Designing a minibinder against the kinase BtrW

The starting design is a 94-residue helical minibinder that lays its second and third helices against the serine/threonine-protein kinase BtrW from Tropicibacter.

Target sequence: MKAEQHGDGSITIRCVLSSTAEDVRAALAGINDLLIKHGRPPGLGDMWELALAEVLNNVVEHAYRDRSDGEIRVDLKFADSCLRARIVDFGAPMPGGVPPCGKMADLDVPTEDLPEGGFGWFLIRSLANRLTYHQCDGANHLTLEIPLQCEDNSA

Starting design: KKKKLKKRRKRLKKRVDRFMKRVKEMFPNNKELQERFKEFLEKLMDRAEQMKDEEQLERFAERVERFLKRLDRKMDDMEEIQKKRKKKKDKKKQ

Predicted structure:
């Protein structure tokens, strides 16, 4: 896991993890540690950790399912007012090969087929300013933009 | 049947309201985030209000409650980090 702080105060973090719940938790903890090390700890107004956790959990559960050796690439940019995240996986594409729609009807499937991850996508769409998804050459590319609470800069 | 549905919806509403209260307590200065969570939770309750089958409502409500419990655990972790940071800052001032 590699972090870089830039002259404009933004912090970029890049990591690669395996498709296990343990690696997702470890990656989120490591991201928090790096933010603290660079003087930008998670604040009360920042929901990025919950949103990112739900994204990564969905990739583990739906793109990789039973596989624990699936690769997930994570590129983060923590700027003043937003987090921009890029997540790449090489697993199964989302159903229908289209972006998650976030409609309530997607959560209302018969009996045994509703994964708990469906609520995660609904929440992600509610929290994100922007969510895009596309598939290219066996790789799934997800980008999202989550608002961060800005510190007041009195002019 | 109608009475049982209303009773289950009321229990779910109480759980959802408790979670929304926690969101406001954790993010008191982020009104946009509070509004987005409120809208998200209201949509879940609107769906529960439309369900006419007791078994369907029970499964939906249990799934919502499990999801909210997972979010609560994550919020517990976030609060623990905040408490540690506050303790370190207070010791430096002394």
């Amino acid at each position: 896991m590699k972090a870089e702080q830039h002259g404009d105060g933004s912090i970029t973090i890049r990591c690669v993890l395996s498709s296990t719940a343990e690696d997702v938790r470890a990656a989120l903890a490591g991201i928090n540690d790096l933010l603290i090390k660079h003087g930008r700890p998670p604040g009360l107004g920042d929901m990025w950790e919950l949103a990112l956790a739900e994204v990564l959990n969905n990739v583990v559960e739906h793109a990789y399912r039973d596989r624990s050796d699936g690769e997930i690439r994570v590129d983060l940019k923590f700027a003043d007012s937003c987090l921009r995240a890029r997540i790449v996986d090489f697993g199964a594409p989302m159903p229908g090969g289209v972006p998650p729609c976030g409609k309530m009807a997607d959560l209302d499937v018969p009996t045994e087929d509703l994964p708990e991850g469906g609520f995660g996508w609904f929440l992600i769409r509610s929290l994100a300013n922007r969510l895009t998804y596309h598939q290219c050459d066996g790789a799934n590319h997800l980008t999202l933009e989550i608002p961060l609470q800005c510190e007041d800069n009195s002019a | 049947k109608k009475k049982k549905l209303k009773k289950r919806r009321k229990r779910l509403k109480k759980r959802v309201d408790r979670f929304m209260k926690r969101v406001k307590e954790m993010f008191p200065n982020n009104k946009e985030l509070q509004e987005r969570f409120k809208e998200f939770l209201e949509k879940l309750m609107d769906r529960a209000e439309q369900m006419k089958d007791e078994e369907q409502l029970e499964r939906f409500a249990e799934r919502v409650e499990r999801f909210l419990k997972r979010l609560d655990r994550k919020m517990d972790d976030m609060e623990e980090i905040q408490k540690k940071r506050k303790k370190k800052k207070d010791k430096k001032k002394q």

Hydrophobic side chains from both helices surround target Phe119, Phe122 and Leu123, while the loop before helix 2 lies near target Gly45 and Met47. Structures and outcomes alike are computed, with no affinity measurements behind them. Each variant mutates the working design, the best binder so far.

Variant 1. The mutations are p.Glu32Tyr, p.Phe40Val and p.Arg63Ile. Binder Glu32 has no stable partner, Phe40 covers target Phe122, Leu123 and Ser126, and binder Arg63 contacts target Thr111, Leu114 and Phe119. Predicted binding is greatly reduced, with no reliable placement. Losing Arg63's backbone hydrogen bond or some packing could contribute, but neither is tested alone.

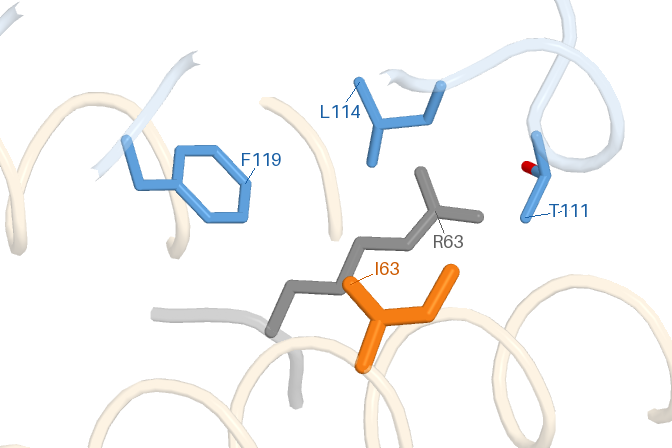
Mutation p.Arg63Ile, old side chain gray and new orange, with target Thr111, Leu114 and Phe119 in blue. Throughout, dashed lines are the polar contacts of just the one model drawn; a bond that most other predictions lack is treated as absent in the text.

Variant 2. Helix 3 receives p.Val64Ile, p.Leu71Trp and p.Arg85Tyr. The old residues meet target Phe119, Leu123 and, faintly, Pro42, respectively. Predicted binding is reduced, and the complex is uncertain. Larger side chains may crowd the hydrophobic patch.

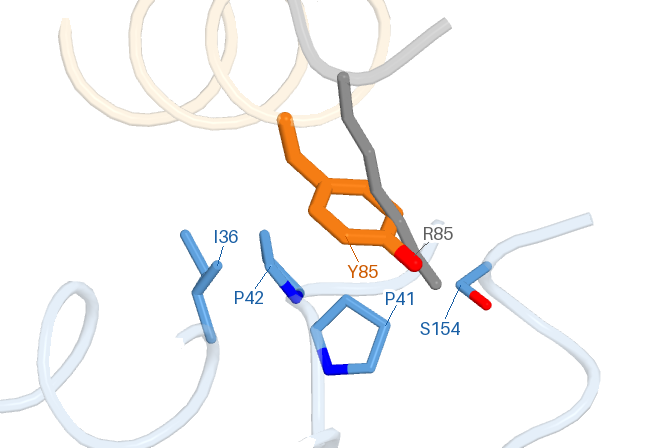
Mutation p.Arg85Tyr with target Ile36, Pro41 and Pro42.

Variant 3. This combines p.Asn29Asp, p.Leu44Val and p.Phe67Val. The binder's Asn29 backbone hydrogen-bonds to target Gln149, while its Leu44 and Phe67 both press against target Phe119. A large reduction in predicted binding follows, without a dependable pose. Valines may be too short to cover Phe119 and its neighbors.

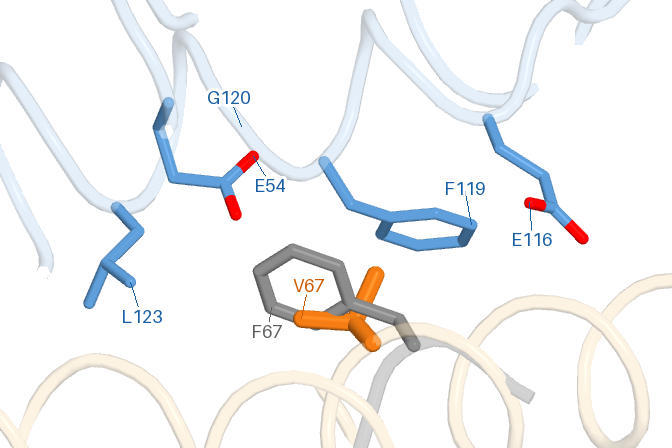
Mutation p.Phe67Val, overlaid on the earlier pose, with target Phe119, Gly120 and Leu123.

Variant 4. In helix 2, p.Arg47Asn replaces an arginine that touches target Met104 and forms a salt bridge with target Asp108. Predicted binding is essentially unchanged. Asparagine finds no lasting partner, so the bridge seems dispensable. The starting design remains the working design.

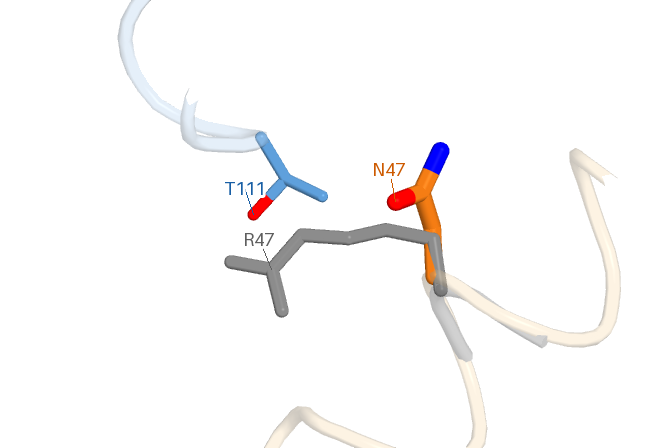
Mutation p.Arg47Asn near target Thr111, with the old binder overlaid on the new pose.

Variant 5. Next come p.Met26Gln, p.Arg63Gly and p.Ile81Tyr. Binder Met26 grazes target Leu44, Arg63 hydrogen-bonds to the target's Thr111 backbone, and Ile81 lacks a steady contact. Predicted binding is improved, and this becomes the working design. Gln26 and Gly63 offer little or no contact, but Tyr81 rests on target Asn32 and Ile36 and hydrogen-bonds to Asp33. This new foothold may explain the gain, although the mutations are not separated.

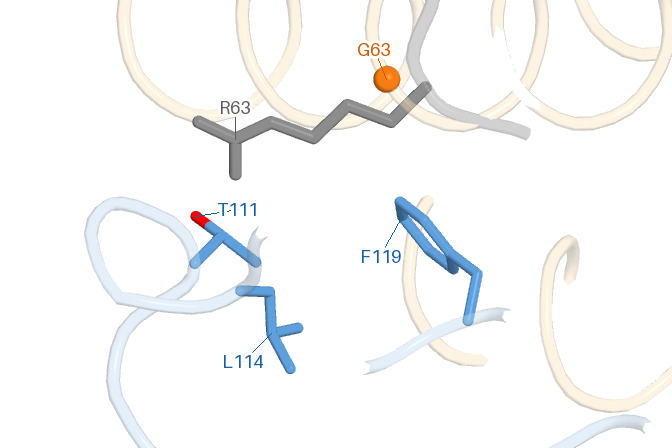
Mutation p.Arg63Gly with target Thr111, Leu114 and Phe119.

Variant 6. Here p.Arg47His, p.Tyr81Trp and p.Arg85Glu alter residues now contacting the target's Leu107 backbone, Asp33 region and Ile36, respectively. Predicted binding stays about the same, and none is kept. His47 meets target Met104, Glu85 still reaches Ile36, and Trp81 hydrogen-bonds to Asp33, suggesting that either aromatic donor suits position 81.

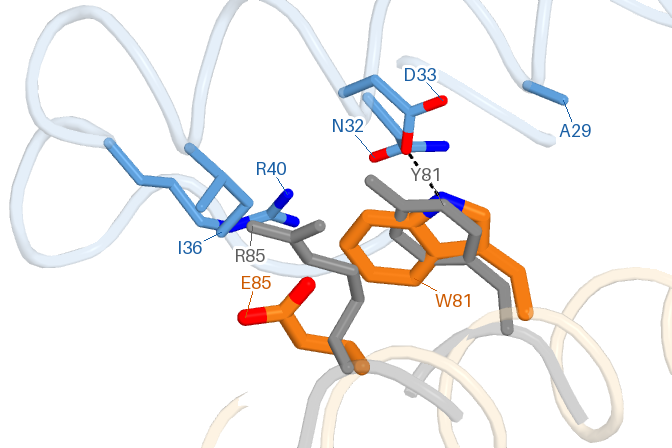
Mutations p.Tyr81Trp and p.Arg85Glu with target Asn32, Asp33 and Ile36.

Variant 7. The mutations are p.Arg9Gln, p.Arg70Lys and p.Lys74Ile. Binder Arg9 has no stable contact, Arg70 pairs with target Glu54, Glu61 and Glu116, and Lys74 touches target Ala53. The result is improved predicted binding, and all three carry forward. Lys70 keeps the Glu54 and Glu61 bridges and hydrogen-bonds to target Asn58. Ile74 may suit nonpolar Ala53 better than lysine does, though individual contributions are unknown.

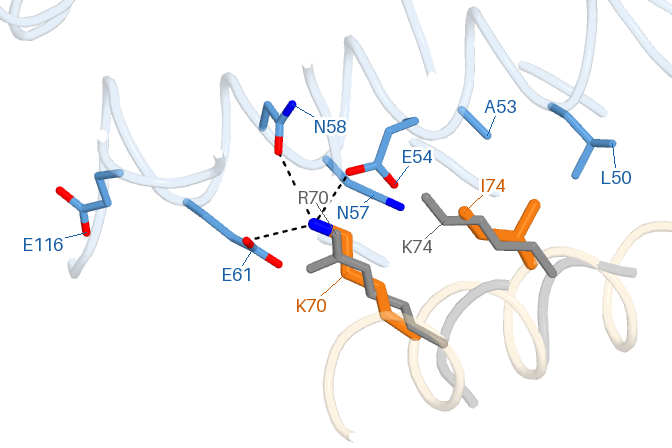
Mutations p.Arg70Lys and p.Lys74Ile with target Ala53, Glu54, Asn58 and Glu61.

Variant 8. This tests p.Asn29Gln, p.Phe37Leu and p.Phe40Val. Binder Asn29 brushes target Glu151, while the phenylalanines between them cover target Leu50, Phe122 and Leu123. Predicted binding is about unchanged, so the working design stands. Gln29 grazes target Gln149, and both smaller hydrophobic residues keep their partners, suggesting that rings are optional here.

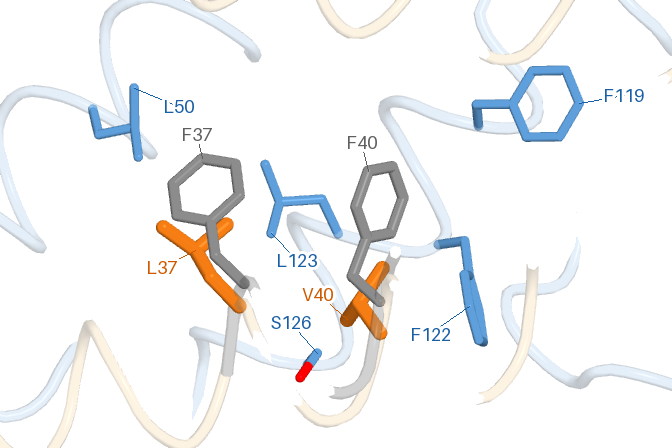
Mutations p.Phe40Val and p.Phe37Leu with target Leu50, Phe122 and Leu123.

Variant 9. Mutations p.Glu32Asp and p.Leu33Asp change residues lying on target Met47, and p.Phe60Tyr changes one on target Thr111 and Phe119. There is little change in predicted binding, and nothing is retained. Asp32 disengages, Asp33 keeps Met47 but loses target Leu50, and Tyr60 keeps Phe119. New Met47 contacts from binder Phe27 and Phe37 may compensate.

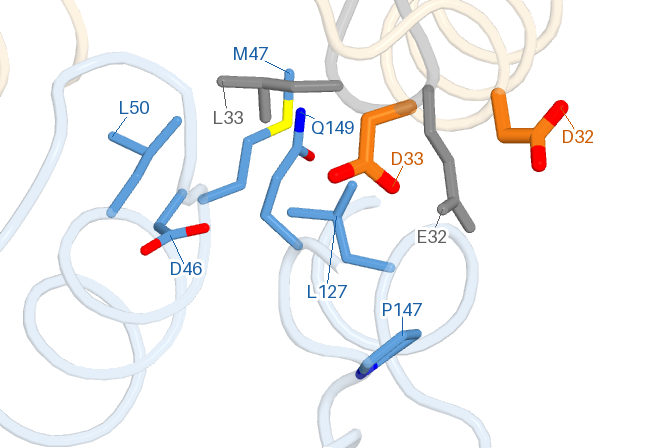
Mutations p.Leu33Asp and p.Glu32Asp with target Asp46, Met47 and Leu50.

Variant 10. This brings together p.Phe27Asn, p.Phe37His and p.Arg85Met. Both phenylalanines lean on target Leu50, and Arg85 on target Ile36 and Pro42. Predicted binding is sharply reduced, leaving no trustworthy pose. Polar replacements for the two rings probably match this hydrophobic surface poorly.

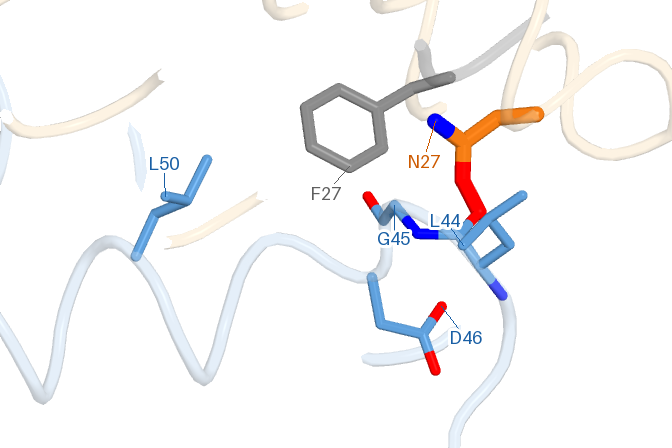
Mutation p.Phe27Asn with target Asp46 and Leu50.

Variant 11. The mutations are p.Asn30Asp, p.Gln50Tyr and p.Gly63Trp. Binder Asn30 skims target Asp46, Met47 and Gln149, Gln50 lacks a steady partner, and Gly63 just reaches target Phe119. Predicted binding is greatly reduced. Asp30 hydrogen-bonds to the target backbone, Tyr50 stays unengaged, and Trp63 meets target Leu114 and Phe119. The binder shifts, and helix 2 loses contacts with target Phe122 and Leu123, perhaps because tryptophan acts as a wedge.

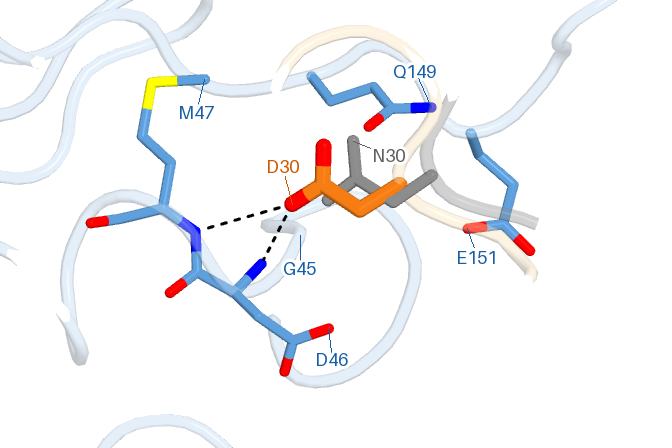
Mutation p.Asn30Asp with target Gly45, Asp46 and Met47.

Variant 12. Next are p.Phe40Tyr, p.Phe67Val and p.Lys70Ala. Both phenylalanines contact target Leu123 and its neighbors, while Lys70 pairs with target Glu54 and Glu61. A large reduction in predicted binding results, and placement is uncertain. Alanine cannot form salt bridges, and valine probably leaves a gap at the central patch.

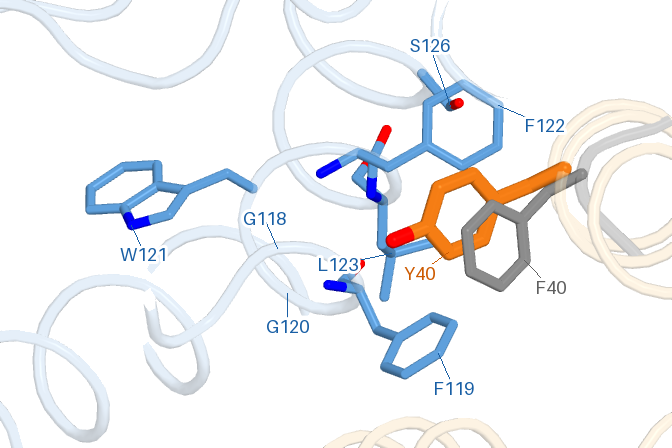
Mutation p.Phe40Tyr, overlaid on the earlier pose, with target Phe122, Leu123 and Ser126.

Variant 13. This combines p.Arg36Ile, p.Val64Leu and p.Phe67Ile. Binder Arg36 hydrogen-bonds to the backbone of target Ser126 and Leu127, while Val64 and Phe67 share target Phe119. Predicted binding is strongly reduced, with no reliable complex. Isoleucine supplies neither arginine's donors nor phenylalanine's flat face, and either loss could matter.

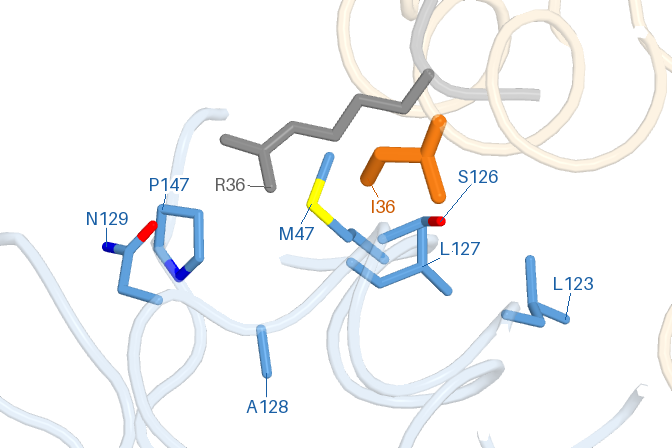
Mutation p.Arg36Ile, overlaid on the earlier pose, with target Met47, Ser126 and Leu127.

Variant 14. Now p.Asn30Asp appears alone, at the loop position that skims target Asp46, Met47 and Gln149. Predicted binding is improved, and the mutation joins the working design. Asp30 hydrogen-bonds to the backbone of Asp46 and Met47, apparently outweighing repulsion from Asp46's nearby negative charge. The loss in variant 11 therefore probably stems from its other mutations.

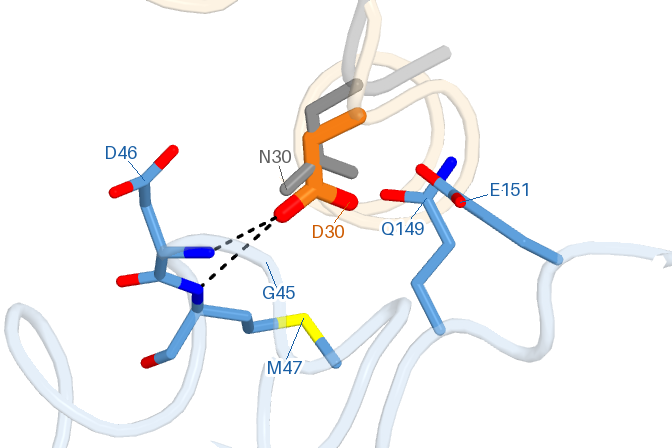
Mutation p.Asn30Asp with target Asp46, Met47 and Gln149.

Variant 15. Helix 3 takes p.Arg59Lys, p.Phe60Tyr and p.Arg85Asn. Arg59 has no lasting partner, Phe60 meets target Phe119, and Arg85 meets target Ile36. Predicted binding is effectively unchanged, and the variant is set aside. Tyr60 preserves the ring contact, while looser packing at position 85 and a lost bridge from binder Arg66 to target Glu116 appear tolerable.

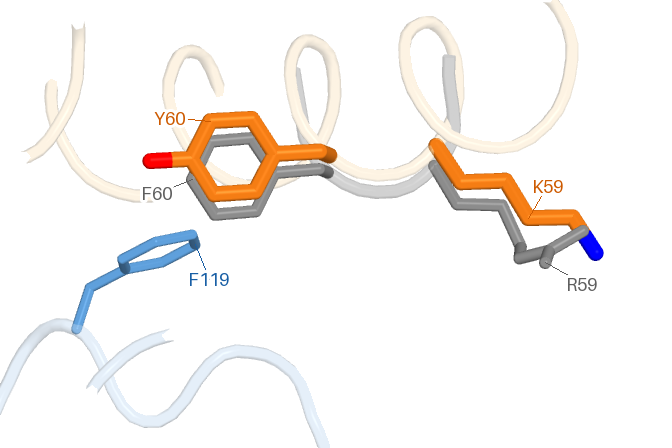
Mutations p.Phe60Tyr and p.Arg59Lys with target Phe119.

Variant 16. The mutations are p.Arg66Lys, p.Phe67Arg and p.Ile74Tyr. Binder Arg66 pairs with target Glu116, Phe67 sits against target Glu54, Phe119, Gly120 and Leu123, and Ile74 touches target Ala53. Predicted binding is greatly reduced, and no dependable pose emerges. Burying a charge at position 67 is a plausible cause, though Tyr74 may also crowd the interface.

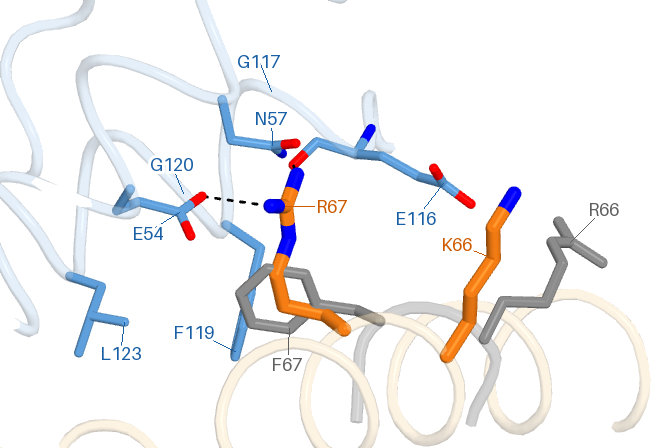
Mutations p.Phe67Arg and p.Arg66Lys with target Glu116, Phe119 and Leu123.

The best design is variant 14, with predicted binding greatly improved over the start. It carries p.Arg9Gln, p.Met26Gln, p.Asn30Asp, p.Arg63Gly, p.Arg70Lys, p.Lys74Ile and p.Ile81Tyr.

Final design: KKKKLKKRQKRLKKRVDRFMKRVKEQFPNDKELQERFKEFLEKLMDRAEQMKDEEQLERFAEGVERFLKKLDRIMDDMEEYQKKRKKKKDKKKQ

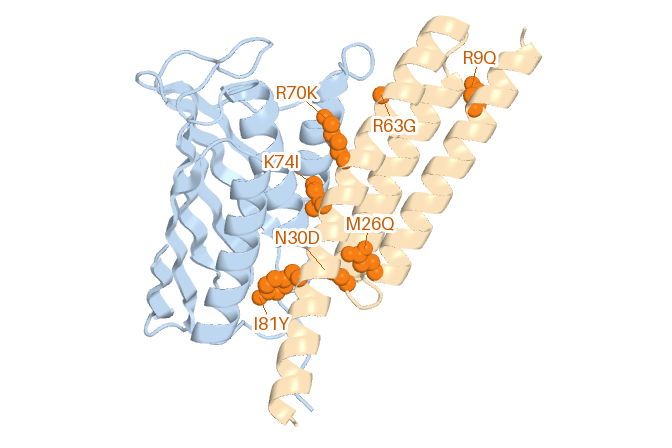
The final complex, target pale blue and binder pale orange, with side chains that differ from the start as orange spheres.

The predictions favor hydrophobic cover for target Phe119, Phe122 and Leu123, supplied by binder positions 37, 40, 44, 60, 64, 67 and 71. Phenylalanine seems especially valuable at 67: every variant replacing it has greatly reduced predicted binding, although each carries other mutations too. Smaller hydrophobic residues can serve at 37 and 40, and tyrosine at 60.

Around this core, the modelled binder benefits from aspartate at 30, which accepts backbone hydrogen bonds and gives the only gain traced to a single mutation. Evidence from combined mutations also favors arginine at 36 for the target backbone, a positive residue at 70 facing the target's glutamates, isoleucine at 74, and an aromatic hydrogen-bond donor at 81 beside target Asp33. With the same caution, the predictions argue against polar residues at both 27 and 37, tryptophan or isoleucine at 63, and added bulk at 64 and 71.